# Side-chain changes in a minibinder against an SRPBCC domain

The target was a ligand-binding SRPBCC domain-containing protein from the FCB group.

Target sequence: MLHCLHYKTKLKIDIDTAWEFFSDPKNLNIITPPDLSFEIISGAERKMYPGQIIIYKITPFPFLRTYWITEITHVVPKKLFVDEQRFGPYKFWHHKHIFEETPDGTIVEDIVHYLLPFGIVGKLANRVLISKRLKYIFDFRKMKLNELFNK

Starting binder sequence: QSFSEEELEQFADLLIYLAYRIQYGDDYLDVDEEQKDYIRLLERYLKELVSNNSDEELYSEVKEFAKKQGLSDEEAKEIFDLFMKFKKKQ

Structure prediction before any mutation:
Amino acid sequence: MLHCLHYKTKLKIDIDTAWEFFSDPKNLNIITPPDLSFEIISGAERKMYPGQIIIYKITPFPFLRTYWITEITHVVPKKLFVDEQRFGPYKFWHHKHIFEETPDGTIVEDIVHYLLPFGIVGKLANRVLISKRLKYIFDFRKMKLNELFNK
Amino acid sequence: QSFSEEELEQFADLLIYLAYRIQYGDDYLDVDEEQKDYIRLLERYLKELVSNNSDEELYSEVKEFAKKQGLSDEEAKEIFDLFMKFKKKQ
């Protein structure tokens, strides 16, 4: 079953400032909970471009530490970028980062479509663990972005 | 009879671990010592579940758990079959 997470954050910064922050893969660490052991291994030396491979090392479960290899598949400056998993713990991962300029700032929208492996076990894991963990990640992201840009 | 939120999360971890173990054995893990301790805990729970229950008792427990999680009887059977695969390898 394809799951979907949809999250919006309104920021009191202009579109250029928002794009500059989000289009730099190294800034992902700033808005990711530190207790997830999210580590950039390679590929983040420059701003996002289509075809970019970024390699992370992550701990998706307490018993597993593994590589997560993503490709930035689409980049439309100040509008959109997409990352998709090429190797990792998901069966499917597609993350749209959407940017909209408003009179008062910028809306940043995250749309994640994902599947977990292992059929029924994956469905259960999502219901009990993974959806809650992803909610925690994006709640932390929203809280941190508000701290950085809306004080 | 009732499960705490933490107990439900631990059981979900157990099932995910079991699926990984069946699919990949020991070769997928790049873990530190704390993670190894957690794996030992999960292995102990798996052994206790299959050793201390008849197959019928375990199936009944899996069905009750699955019902609480909104899973069908067919989905409960799939989970039960994972435990039976583990038991056969013991």

All structures and effects on binding described here were a model's plausible estimates, not measurements.

## 1. Positions 12, 15 and 38

The first candidate changed the binder's A to E at position 12, L to E at 15 and Y to R at 38. In helix 1, A12 had touched target V128 and L129, and L15 target L124; in helix 2, Y38 lay against target P62 and F63. Binding was predicted to weaken sharply, and the starting design remained the working design. No reliable pose emerged, probably because charged groups were costly to bury against these nonpolar surfaces.

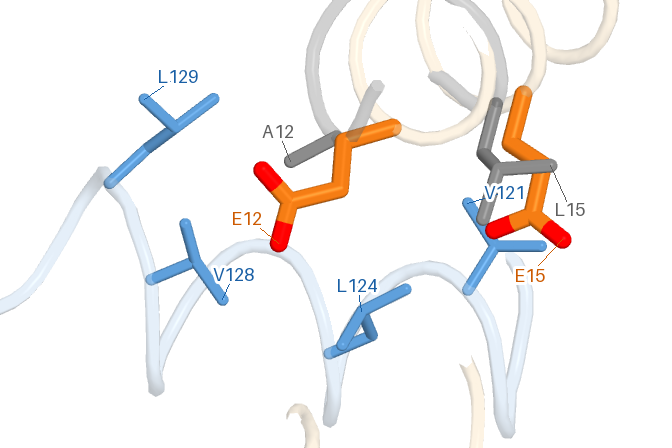
A to E at 12 and L to E at 15, laid onto the earlier pose near target V121, L124, V128 and L129, with old side chains gray, new ones orange and target residues blue. Only one of the repeated predictions is pictured each time, with dashes for its possible hydrogen bonds; the description keeps to bonds found in a majority of the models.

## 2. Positions 16 and 71

Next came I to L at position 16, which touched target F61, F63 and A125, and L to F at loop position 71, which touched target I120. The pair was expected to enhance affinity and was carried forward. L16 additionally reached target V121, while F71 extended to target L124 and R127. Either could have helped by covering more of the target helix.

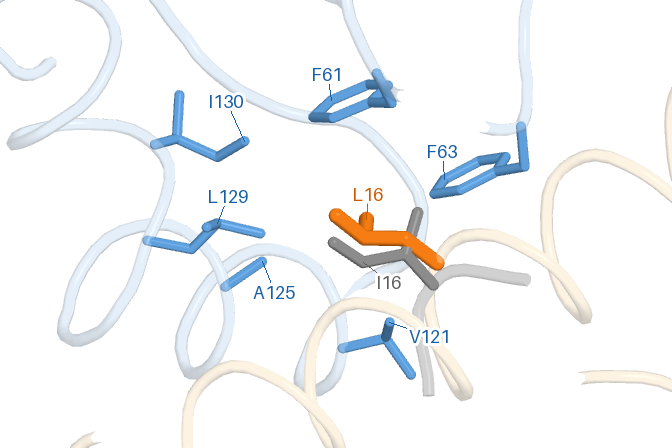
I to L at 16, with target F61, F63, V121 and A125.

## 3. Positions 13 and 69

This candidate combined D to L at position 13, beside target F63, with Q to E at 69 in helix 3, which made a backbone hydrogen bond with target R127. The modelled interaction became much stronger, and this became the working design. L13 met target F61 and L129, and E69 added a salt bridge to R127. Removing a charge from a hydrophobic patch and pairing another with arginine were both plausible contributors.

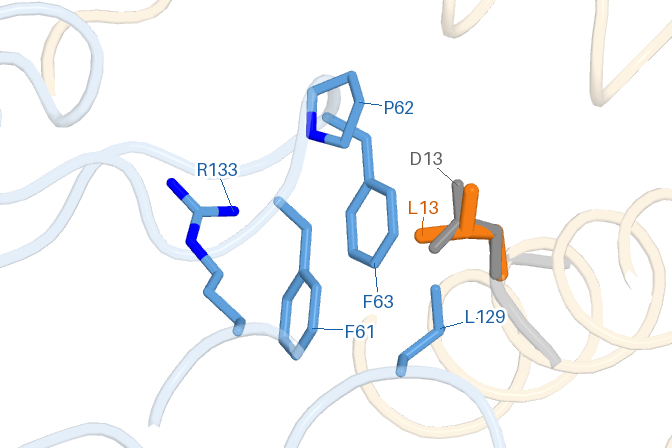
D to L at 13, with target F61, P62, F63 and L129.

## 4. Positions 32, 66 and 79

The changes were D to F at loop position 32, A to V at 66 in helix 3, and I to L at 79 in helix 4. Only I79 had a steady contact, with target I120. Predicted affinity fell steeply, and the candidate was dropped. V66 reached target I120, but F32 only grazed target T59, and L79 only brushed I120 and V121. The added bulk may have disturbed the fit.

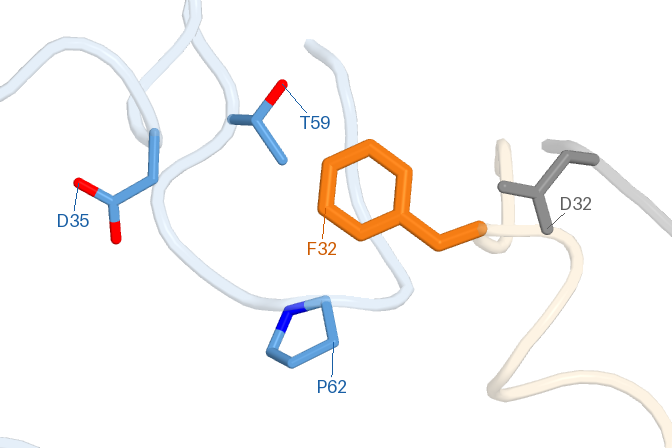
D to F at 32 near target D35, T59 and P62, with the old binder laid onto the new pose.

## 5. Positions 32 and 66

D to F at position 32 and A to V at 66, both lacking steady target contacts, were then tried with I79 retained. Binding was again predicted to weaken greatly, so the loss did not require L79, and neither change was kept. F32 lay against target R65, V66 skimmed target L124, and binder L13 lost target F61, suggesting a shifted interface.

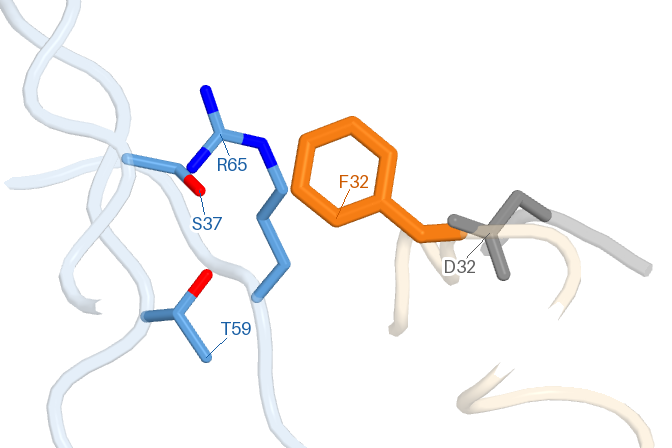
D to F at 32, with target S37, T59 and R65.

## 6. Positions 17 and 69

Y to T at position 17 accompanied E to Q at 69. Y17 had rested on target F63, and E69 had paired with target R127. The candidate was expected to reduce affinity considerably and was set aside. T17 touched target L64 instead, while Q69 kept the backbone hydrogen bond without the salt bridge. Losing the aromatic contact, the charge pair or both was probably responsible.

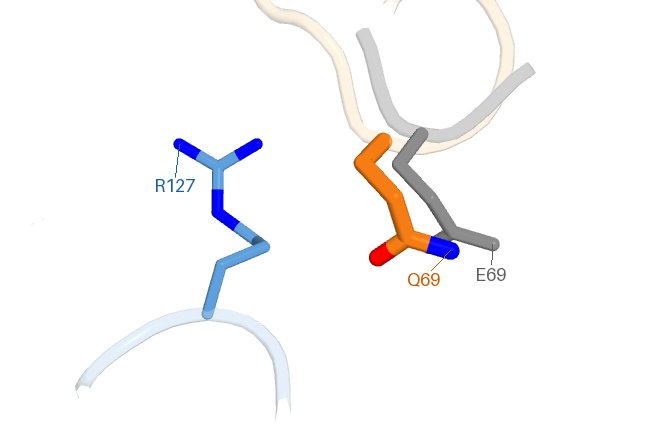
E to Q at 69 beside target R127, with the old binder laid onto the new pose.

## 7. Positions 8 and 12

Helix 1 received L to Y at position 8 and A to M at 12, which had touched target V128 and L124, respectively. The modelled interaction grew far weaker, leaving the working design unchanged. Y8 scarcely reached V128. M12 spread across target V121, L124, A125 and V128, but binder L15 and L16 both lost V121, so the long methionine may have crowded its neighbours.

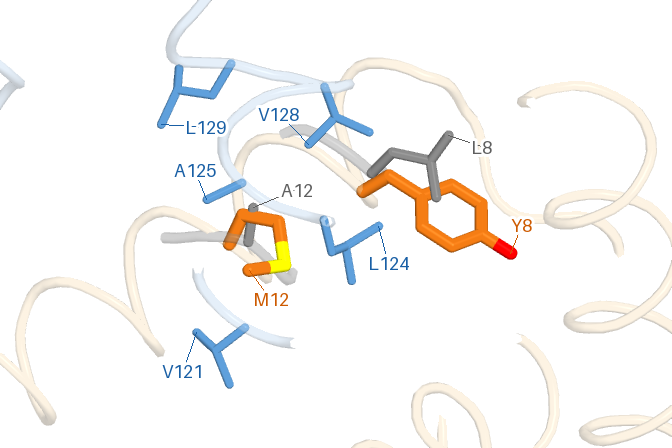
A to M at 12 and L to Y at 8, with target V121, L124, A125, V128 and L129.

## 8. Positions 16 and 79

L to F at position 16 was paired with I to L at 79. L16 had sat among target F61, F63, V121 and A125, and I79 against target I120. A large drop in predicted affinity ruled the candidate out. L79 kept its contact, whereas F16 left F63 and reached toward target L116, P117 and F118. Binder L13 also lost target F61, suggesting that the ring rearranged an already snug region.

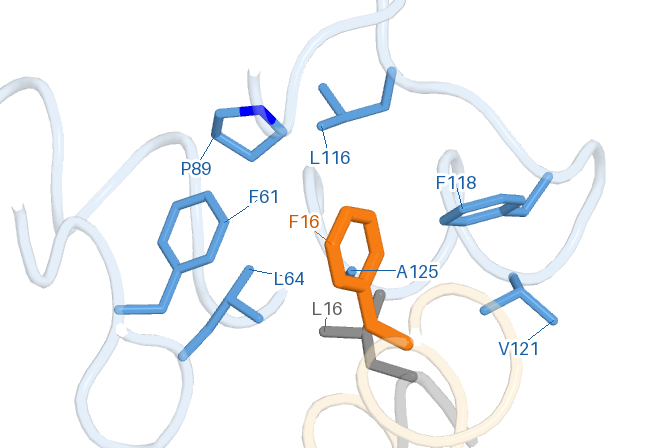
L to F at 16, with target F61, L64, F118, V121 and A125.

## 9. Positions 28 and 39

This candidate carried Y to M at loop position 28, beside target L64, and I to N at 39 in helix 2, beside target F63. Predicted binding was essentially unchanged, and the working design stood. Both new residues touched F63, and N39 hydrogen-bonded to its backbone, perhaps offsetting the lost hydrophobicity.

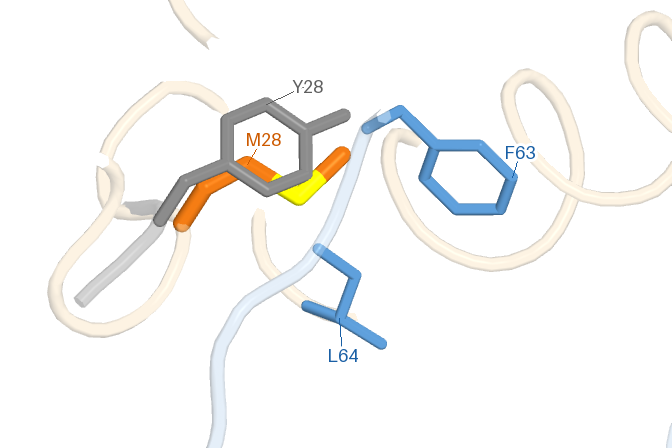
Y to M at 28, with target F63 and L64.

## 10. Positions 9 and 23

The changes were E to F at position 9 and Q to L at 23. E9 had touched target V128 and formed a salt bridge with target K132; Q23 had touched target F118. Together they were predicted to weaken binding markedly and were discarded. L23 kept F118, but F9 moved to target P62 and L129. The lost salt bridge and altered packing along binder helix 1 were likely causes.

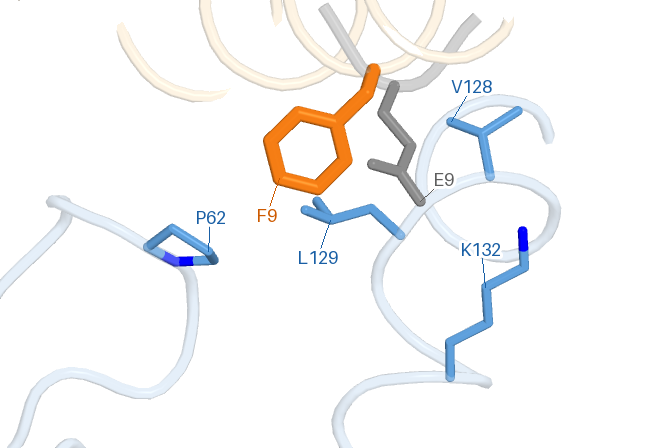
E to F at 9, with target P62, V128, L129 and K132.

## 11. Positions 35 and 78

Q to M at position 35 in helix 2 came with E to D at 78 in helix 4. The original residues had hydrogen-bonded to the backbone of target P62 and I120, respectively. Expected affinity stayed about level, and neither change was adopted. M35 lay against target F63 and D78 still touched I120. Both hydrogen bonds had gone, so they appeared dispensable.

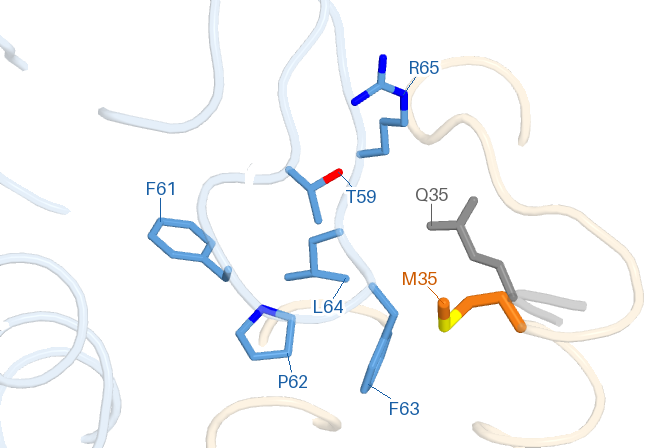
Q to M at 35, with target F61, P62, F63 and L64.

## 12. Positions 3, 32 and 68

F to V at position 3, D to F at 32 and K to D at 68 all replaced residues without steady target contacts. The modelled interaction weakened substantially, and the candidate was abandoned. Only F32 reached the target, at L64, while binder D30 lost its salt bridge with target K57. Every candidate containing F32 had fared poorly, casting suspicion on it, although it was never tested alone.

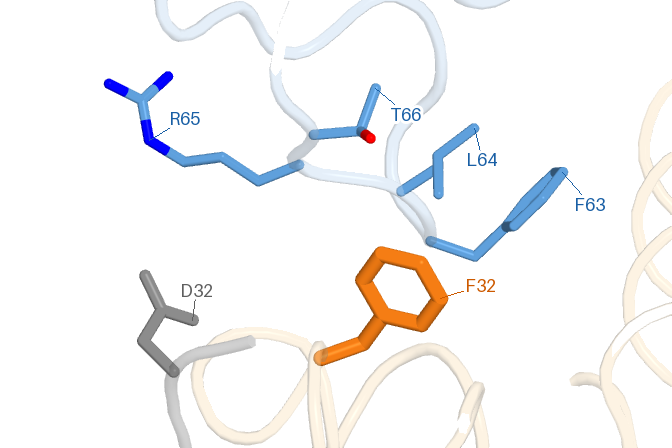
D to F at 32 near target F63, L64, R65 and T66, with the old binder laid onto the new pose.

## 13. Positions 65 and 71

F to M at position 65 in helix 3 was combined with F to Y at 71. Both rings had touched target L124, and F71 also met target I120, K123 and R127. The pair was expected to reduce affinity and was not retained. M65 made no steady contact and Y71 lost R127, so thinner coverage of the target helix was a likely explanation.

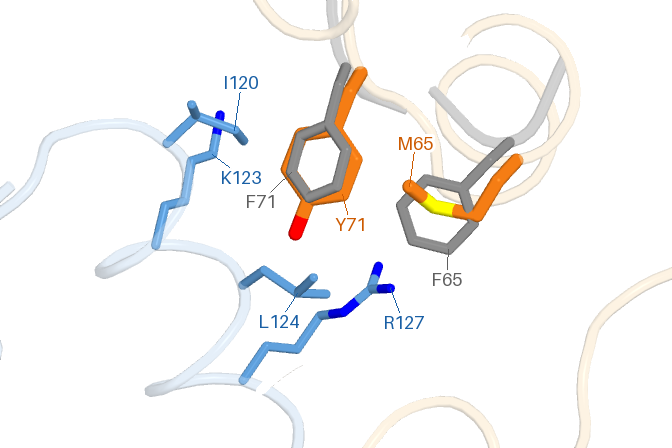
F to Y at 71 and F to M at 65, with target I120, K123, L124 and R127.

## 14. Positions 12, 29 and 79

This candidate introduced A to V at position 12, L to K at loop position 29 and I to L at 79. The old residues had touched target L124, R65 (faintly) and I120, respectively. Binding was predicted to strengthen, and all three changes entered the working design. V12 contacted target L124, A125, V128 and L129, K29 had no steady partner, and L79 kept I120. Valine seemed the likeliest contributor, filling space without methionine's length or glutamate's charge.

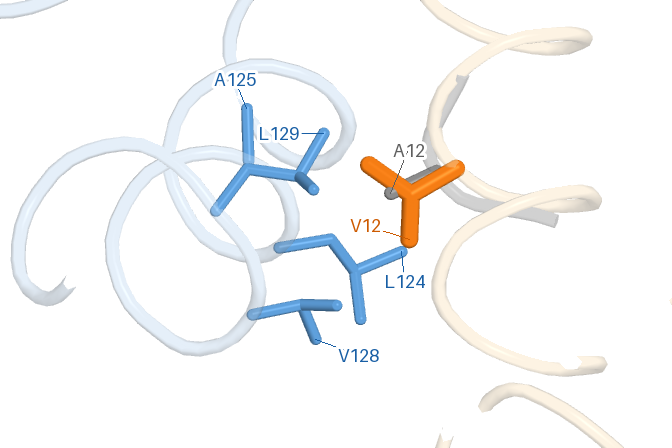
A to V at 12, with target L124, A125, V128 and L129.

## 15. Positions 23 and 78

Q to E at position 23, beside target F118, accompanied E to Q at 78, which had hydrogen-bonded to the backbone of target I120. The modelled interaction hardly changed, and the working design was kept. E23 still touched F118, while Q78 only brushed I120, again suggesting that this hydrogen bond mattered little.

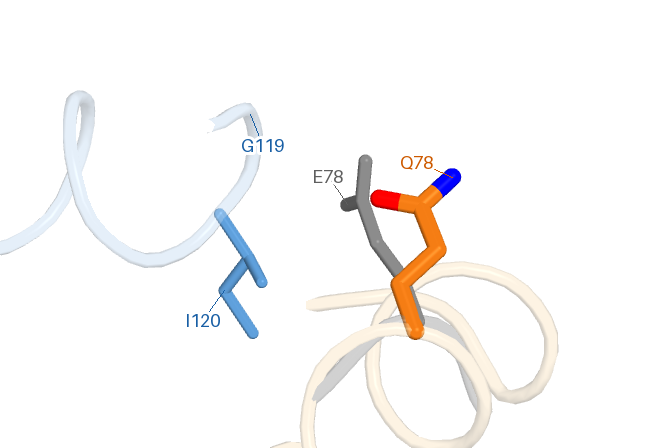
E to Q at 78, with target G119 and I120.

## 16. Positions 18 and 34

L to V at position 18 in helix 1 and E to L at 34 in helix 2 replaced residues with no steady target contact. Predicted affinity decreased, and the changes were rejected. Neither new residue engaged the target, and although binder E69 lost target L124, the contacts did not clearly explain the result.

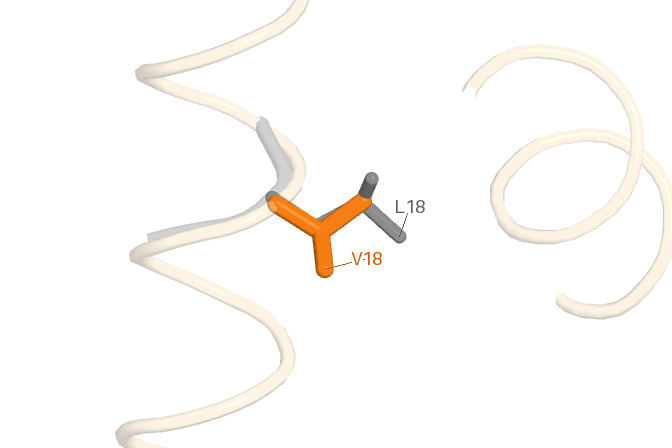
L to V at 18, with no target residue close enough to be drawn.

## What the predictions favored

Candidate 14 was the best overall, with a confidently modelled interface and predicted binding far stronger than at the start. It had acquired V12, L13, L16, K29, E69, F71 and L79.

Final binder sequence: QSFSEEELEQFVLLLLYLAYRIQYGDDYKDVDEEQKDYIRLLERYLKELVSNNSDEELYSEVKEFAKKEGFSDEEAKELFDLFMKFKKKQ

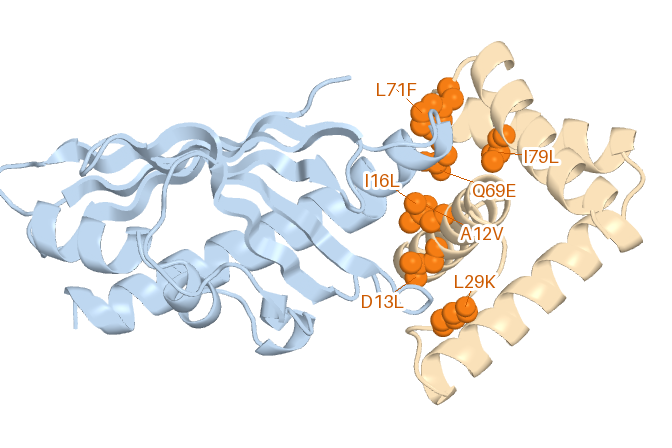
The final complex, with the target pale blue, the binder pale orange and side chains differing from the start as orange spheres.

Binder helix 1 carried much of the interface, between the target's F61–L64 loop and its I120–K132 helix. The predictions favored closely fitting aliphatic residues there: valine at 12 and leucine at 8, 13, 15 and 16. They also favored keeping aromatic Y17 and Y38 against target F63, and F65 and F71 against target L124. At the edges, the preferred designs paired binder E9 with target K132 and binder E69 with target R127. Positions 23, 28, 35, 39 and 78 appeared more tolerant.

Because changes were always combined, these individual assignments remained inferences. The predictions argued against charges on the hydrophobic face, oversized side chains at 8, 12 or 16, phenylalanine at 32, and giving up the salt bridges at 9 and 69.